Side-chain swaps in a minibinder against ESAT-6

The target is the type VII secretion system (Wss) protein ESAT-6 from Actinokineospora.

Target sequence: MSIQDQAQQLAGLADRLPTGGIQQLNNELQQIGQQVSSLLGQTQSANAVHSILSQAQNVANDLGQLLEQARTEITNAAHHHLSAG

Starting binder sequence: MSKKEKDKKKIEEKKREMKRILEEILRATRNPLVREAVIELFFLFERIIEELEESDGASPEDVLKLYKILLRFLKRLLKIFSKA

Every structure and binding outcome here comes from prediction, and none from measurement.

1. The first round puts tyrosine in place of the binder's Ile48 and lysine in place of Arg72. Ile48, in helix 2, rests on target Val49, Ile52 and Leu53, while Arg72, in helix 3, grazes target Glu28. Relative to the starting design, the swaps make a poorer predicted binder. The variant cannot be placed reliably, so its contacts are unknown. A bulky, polar-tipped ring may fit the aliphatic patch badly. The starting design remains the incumbent.

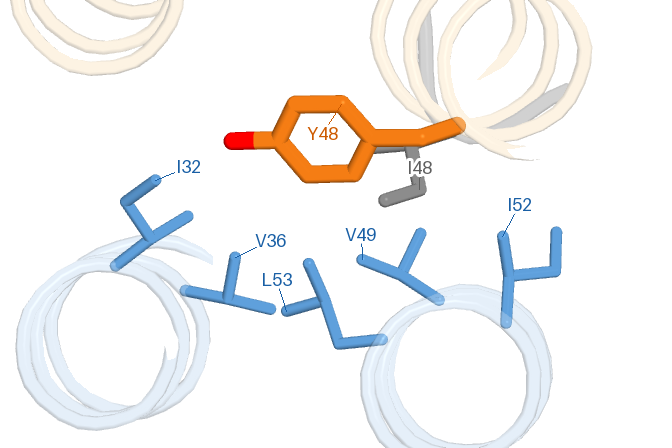
Tyrosine in place of Ile48 near target Val49, Ile52 and Leu53, with the old side chain gray, the new one orange and target residues blue. Dashes in these pictures mark polar contacts in a single prediction; the text follows the consensus of the predictions, so the two can differ.

2. Lysine goes in place of the binder's Ala37, which touches target Leu63 from helix 2, and methionine in place of Leu74, a helix 3 residue with no lasting target contact. The predicted effect on binding is strongly positive. Lys37 lies against target Val59 and forms a salt bridge with target Asp62, while Met74 stays off the interface. The new charge pair is the likelier cause, though it is not tested alone. This variant becomes the incumbent.

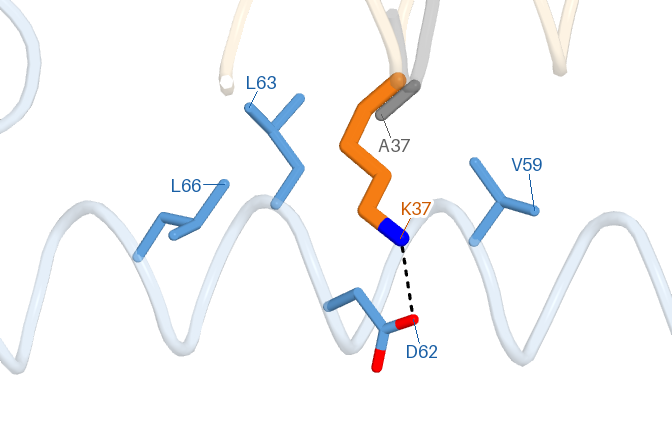
Lysine in place of Ala37, with target Val59, Asp62, Leu63 and Leu66.

3. Aspartate goes in place of the binder's Glu51, which meets target Ala48 and Val49 from helix 2, and asparagine in place of Ile80, which meets target Leu17 and Pro18 from helix 3. In the modelled complex, the pair is a sharply affinity-reducing change and is dropped. Asp51 only brushes its neighbors, and Asn80 keeps just Leu17. Shorter or more polar side chains probably cover these nonpolar spots less well.

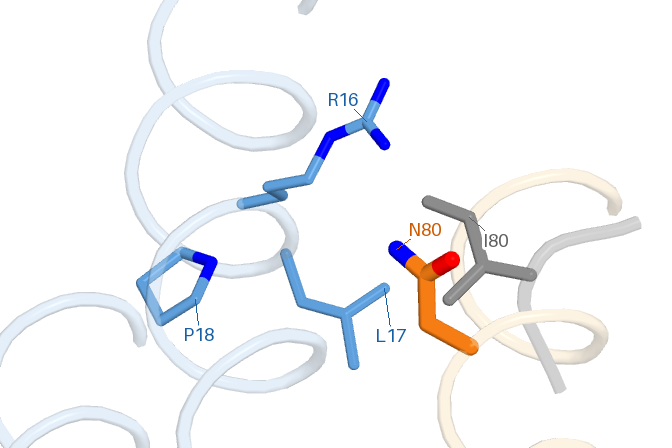
Asparagine in place of Ile80, with target Arg16, Leu17 and Pro18.

4. In binder helix 2, valine goes in place of Leu41, which sits on target Ala56 and Val59, and tyrosine in place of Leu52, which sits on target Val49. The call is that predicted binding is far down, and the incumbent stays. Val41 loses Ala56, and Tyr52 contacts target Leu40 instead of Val49. Valine may leave a gap, or the ring may disturb the fit between the helices.

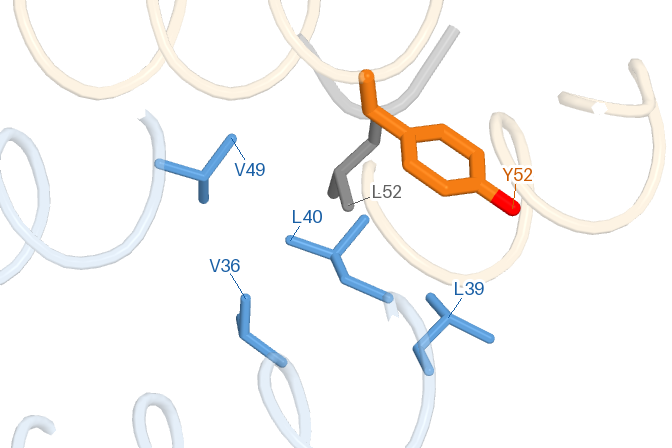
Tyrosine in place of Leu52, with target Val36, Leu39, Leu40 and Val49.

5. Binder helix 3 takes lysine in place of Ile69, which touches target Gln31 and Ile32, and leucine in place of Arg76, which touches target Gln24 and Leu25 and pairs with target Glu28. Relative to the incumbent, this makes an equivalent predicted binder, and it is not adopted. Lys69 reaches Ile32 and target Gln35, while Leu76 keeps the packing without the salt bridge. That bridge appears dispensable, perhaps because binder Arg72 can also pair with Glu28.

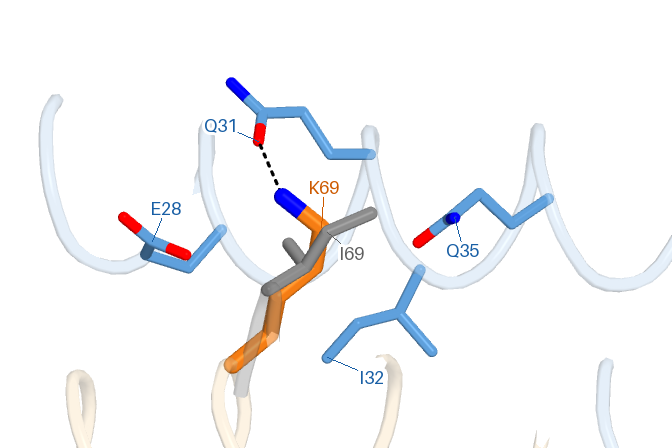
Lysine in place of Ile69, with target Glu28, Gln31, Ile32 and Gln35.

6. Tryptophan goes in place of the binder's Phe45, which contacts target Leu29 from helix 2, and asparagine in place of Arg76, the neighbor of target Gln24, Leu25 and Glu28. The predicted effect on binding is negative, so neither is kept. Trp45 adds target Ala56, but binder Leu70 leaves target Ile32. Asn76 hydrogen-bonds to Glu28 and loses the packing that leucine preserved. Either that loss or crowding by tryptophan could be responsible.

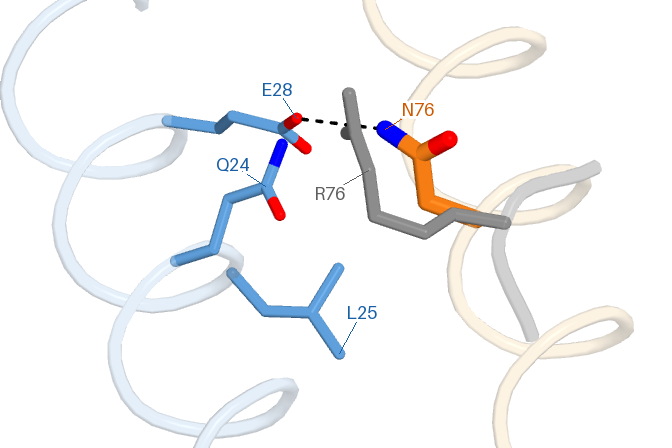
Asparagine in place of Arg76, with target Gln24, Leu25 and Glu28.

7. Binder helix 3 takes proline in place of Arg72, which pairs with target Glu28, and tyrosine in place of Phe73, which covers target Leu25 and Leu29 and makes a backbone hydrogen bond with Glu28. The variant is predicted to be affinity-reducing and is set aside. Tyr73 adds target Ile32 but loses the hydrogen bond, and Pro72 holds no stable contact. Proline removes the salt bridge and probably distorts the helix.

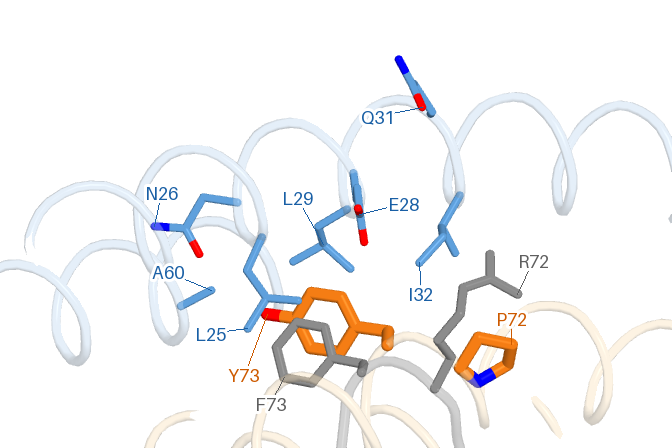
Tyrosine in place of Phe73 and proline in place of Arg72, with target Leu25, Glu28, Leu29 and Ile32.

8. Glycine goes in place of the binder's Leu44, which spans target Ile52, Gln55 and Ala56 from helix 2, and valine in place of Phe73, over target Leu25 and Leu29. Here the call is that predicted binding is steeply down, and the incumbent holds. Gly44 scarcely reaches Ile52, while Val73 rests on Leu25 and target Glu28. Glycine plausibly does the damage, since it strips away central packing and favors helices poorly.

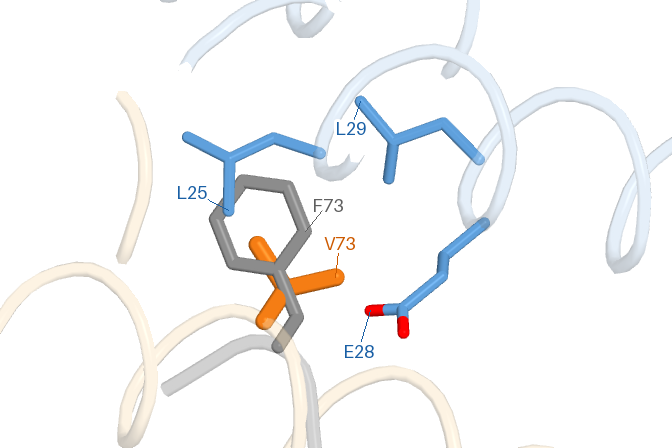
Valine in place of Phe73, with target Leu25, Glu28 and Leu29.

9. Aspartate goes in place of the binder's Leu41, on target Ala56 and Val59, and alanine in place of Ile80, on target Leu17 and Pro18. Relative to the incumbent, this makes a much poorer predicted binder, which is discarded. No dependable bound arrangement emerges. A likely reason is the cost of burying a carboxylate against a nonpolar surface.

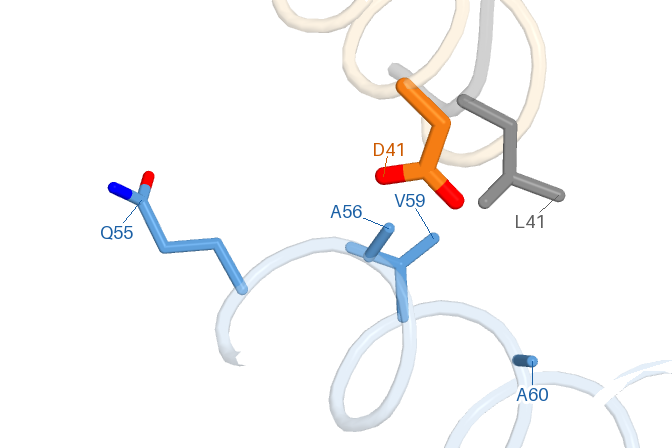
Aspartate in place of Leu41, overlaid on the earlier design's pose, with target Gln55, Ala56, Val59 and Ala60.

10. Alanine again goes in place of the binder's Ile80, beside target Leu17 and Pro18, now with phenylalanine in place of Ala84, a terminal loop residue without steady target contact. The predicted effect on binding is neutral, and the incumbent is retained. Ala80 touches target Arg16 and makes a backbone hydrogen bond with it, while Phe84 finds no partner. This tolerance of alanine points to Asp41 as the main problem in round 9.

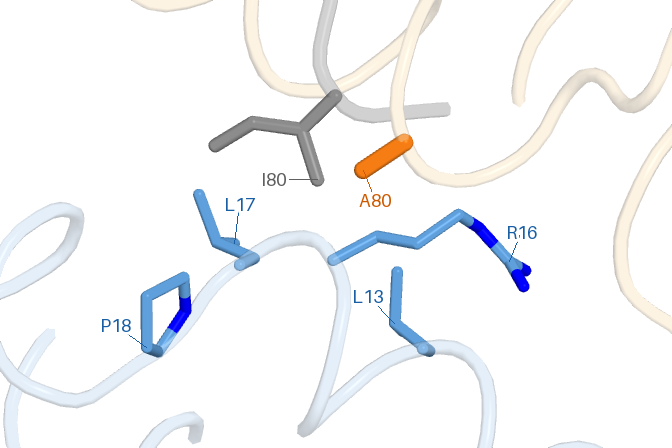
Alanine in place of Ile80, with target Leu13, Arg16, Leu17 and Pro18.

11. Binder helix 2 takes asparagine in place of Lys37, which contacts target Val59 and Asp62, and threonine in place of Ile48, which contacts target Val49, Ile52 and Leu53. In the modelled complex, the pair is an affinity-reducing change and is not kept. Asn37 touches Val59 and target Leu63 but forms no salt bridge, and Thr48 merely skims its patch. Lost charge pairing and thinner hydrophobic packing may both contribute.

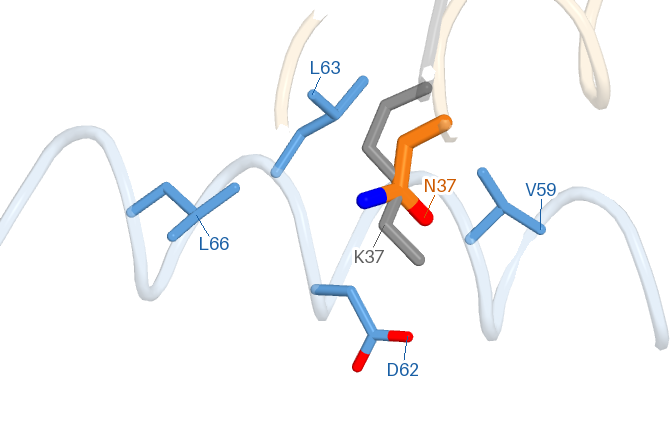
Asparagine in place of Lys37, with target Val59, Asp62, Leu63 and Leu66.

12. Binder helix 3 takes tryptophan in place of Ile69, next to target Gln31 and Ile32, and histidine in place of Phe81, next to target Leu13. The call is that predicted binding is down, leaving the incumbent unchanged. Trp69 keeps the same partners, but binder Leu66 and Leu70 lose target Gln35 and Ile32, respectively. His81 only grazes target Leu67. Tryptophan may push its neighbors away, and histidine offers less hydrophobic surface.

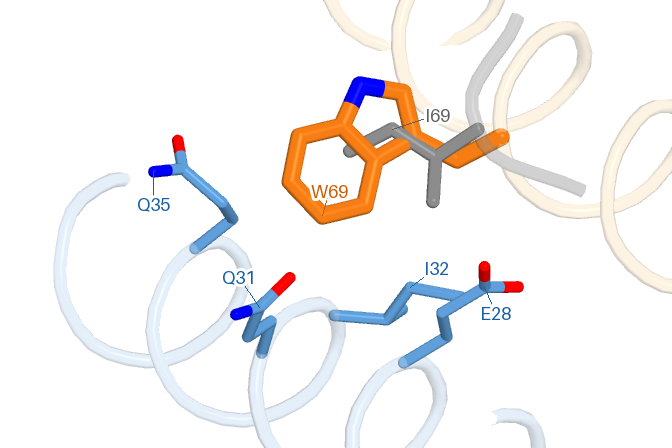
Tryptophan in place of Ile69, with target Glu28, Gln31, Ile32 and Gln35.

13. Tyrosine goes in place of both the binder's Lys37, which lies on target Val59 and pairs with target Asp62, and Leu77, which lightly touches target Leu25 and Leu63 from helix 3. Relative to the incumbent, this makes a far poorer predicted binder, and both swaps are dropped. Tyr37 spreads across target Val59, Asp62, Leu63 and Leu66, and Tyr77 settles on Leu25. Broader contact apparently cannot offset the missing salt bridge or possible crowding at position 77.

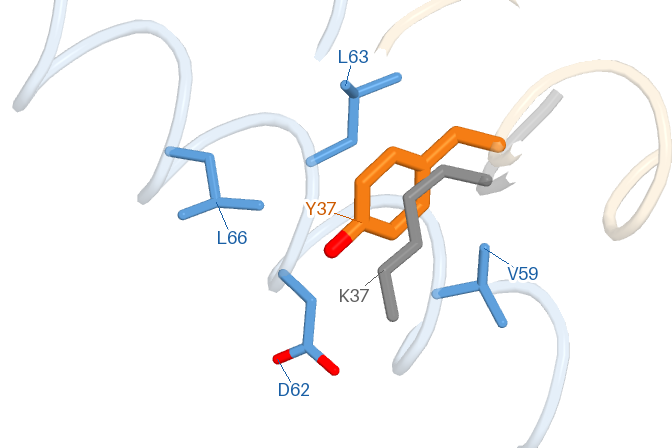
Tyrosine in place of Lys37, with target Val59, Asp62, Leu63 and Leu66.

14. Methionine goes in place of the binder's Glu51, on target Ala48 and Val49, and leucine in place of Phe73, on target Leu25 and Leu29. The predicted effect on binding is strongly negative, so the incumbent stands. Met51 adds target Ile52, Leu73 rests on target Glu28 and Leu29, and binder Ile48 loses Val49. These modest shifts do not explain so large a drop.

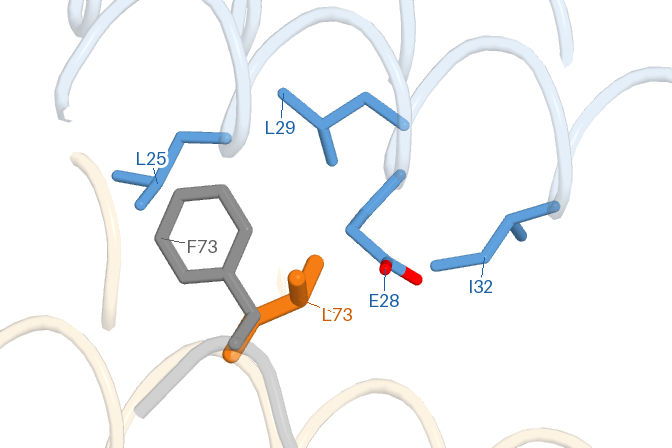
Leucine in place of Phe73, with target Leu25, Glu28, Leu29 and Ile32.

15. Glutamine goes in place of the binder's Glu51, again with leucine in place of Phe73, so the same target contacts are at stake. The variant is predicted to be affinity-reducing, though less severely than in round 14, and is not adopted. Gln51 keeps target Ala48 and Val49, while Leu73 touches target Leu25, Glu28 and Leu29. The two variants differ only at position 51, which suggests that a polar tip suits it better than methionine.

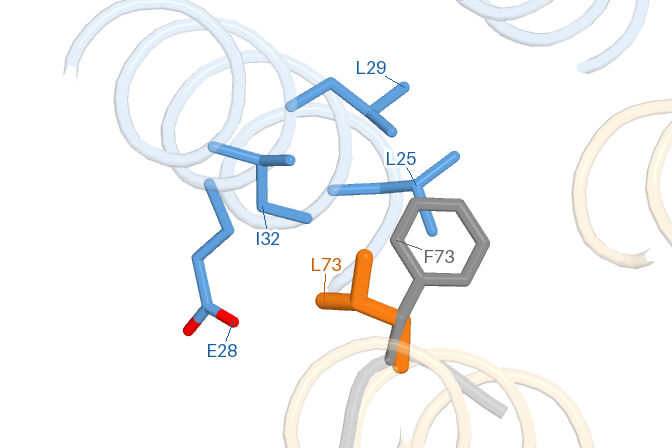
Leucine in place of Phe73 in the Gln51 variant, with target Leu25, Glu28, Leu29 and Ile32.

16. Isoleucine goes in place of the binder's Val34, which touches target Leu63 from helix 2, and valine in place of Phe73, over target Leu25 and Leu29. Here the call is that predicted binding is up. Ile34 extends to target Leu66, binder Val38 gains Leu63, and Val73 sits on Leu25 and target Glu28. Fuller packing on the leucines may help, though neither swap is isolated. Valine's presence here also points to Gly44 as the liability in round 8. This variant becomes the incumbent.

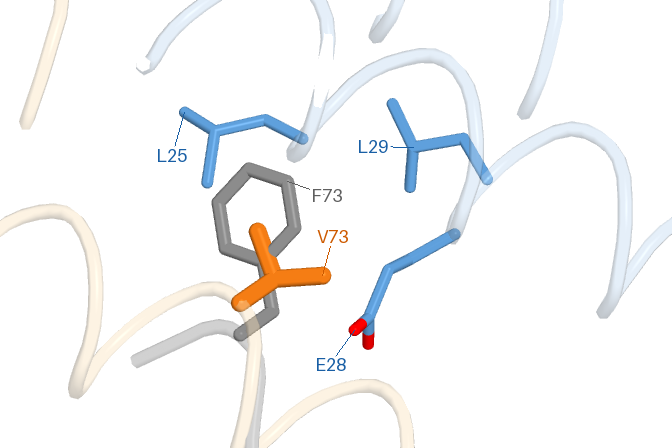
Valine in place of Phe73 in the Ile34 variant, with target Leu25, Glu28 and Leu29.

17. Valine goes in place of the binder's Phe45, which touches target Leu29, and tryptophan in place of Lys65, a helix 3 residue with no regular target contact. Relative to the incumbent, this makes a poorer predicted binder, which is set aside. Val45 loses touch with the target, Trp65 just brushes target Gln35, and binder Leu41 trades target Val59 for Leu25. Valine is probably too short to fill the space the ring leaves.

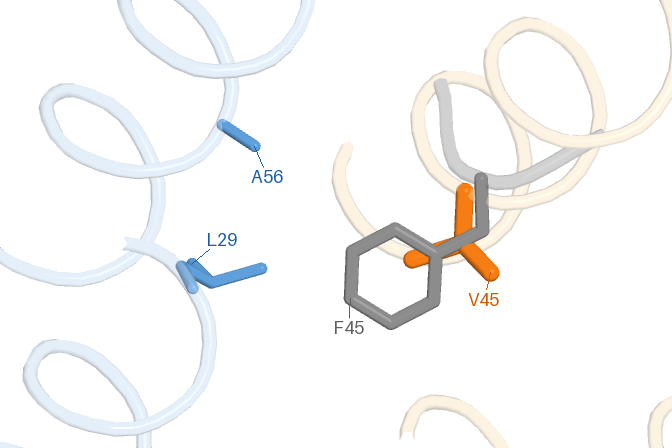
Valine in place of Phe45, with target Leu29 and Ala56.

18. Binder helix 2 takes aspartate in place of Glu40, on target Val59, and methionine in place of Arg47, on target Ile52. The predicted effect on binding is neutral, and the incumbent stays. Both new residues keep those partners, and binder Glu51 gains a hydrogen bond to target Ser45. These positions seem to contribute mainly through packing.

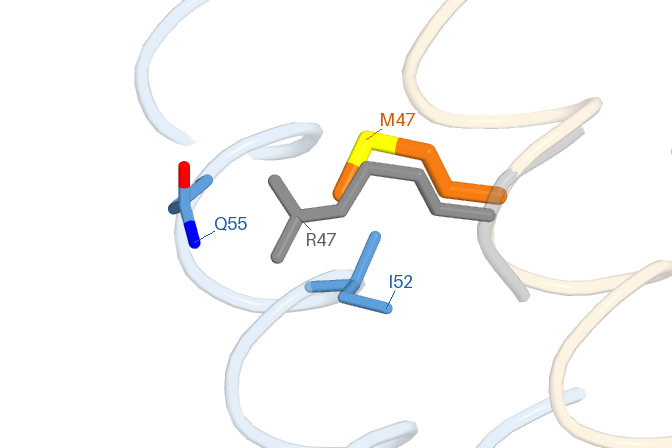
Methionine in place of Arg47, with target Ile52 and Gln55.

The best design overall comes from round 16 and carries Ile34, Lys37, Val73 and Met74. It is predicted to bind far better than the starting design, with a confidently modelled interface.

Final binder sequence: MSKKEKDKKKIEEKKREMKRILEEILRATRNPLIREKVIELFFLFERIIEELEESDGASPEDVLKLYKILLRVMKRLLKIFSKA

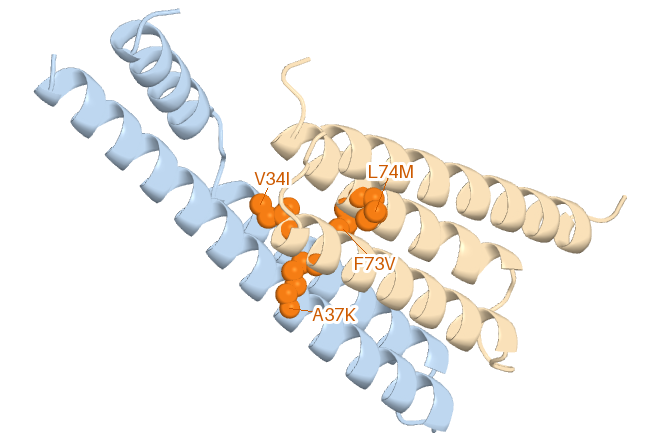
The final complex, with the target pale blue, the binder pale orange and side chains that differ from the start as orange spheres.

The predictions favor a hydrophobic face built from binder helices 2 and 3. Helix 2 supplies isoleucine at 34 for target Leu63 and Leu66, leucines at 41 and 44 for the stretch from target Ile52 to Val59, phenylalanine at 45 for target Leu29, and isoleucine at 48 for target Ile52 and Leu53. In helix 3, Leu66, Ile69 and Leu70 cover target Ile32, while Val73 and Leu77 cover target Leu25.

Alongside this face, the predictions favor lysine at binder position 37 to pair with target Asp62, glutamate at 51, and arginine at 72 facing target Glu28. Binder position 76 seems to need packing more than charge, and positions 40, 47 and 80 tolerate some change. Although paired swaps leave individual blame uncertain, the predictions argue against a charge at 41, glycine at 44, proline within a helix, smaller side chains at 41, 45 or 48, and bulky rings where aliphatic residues already fit.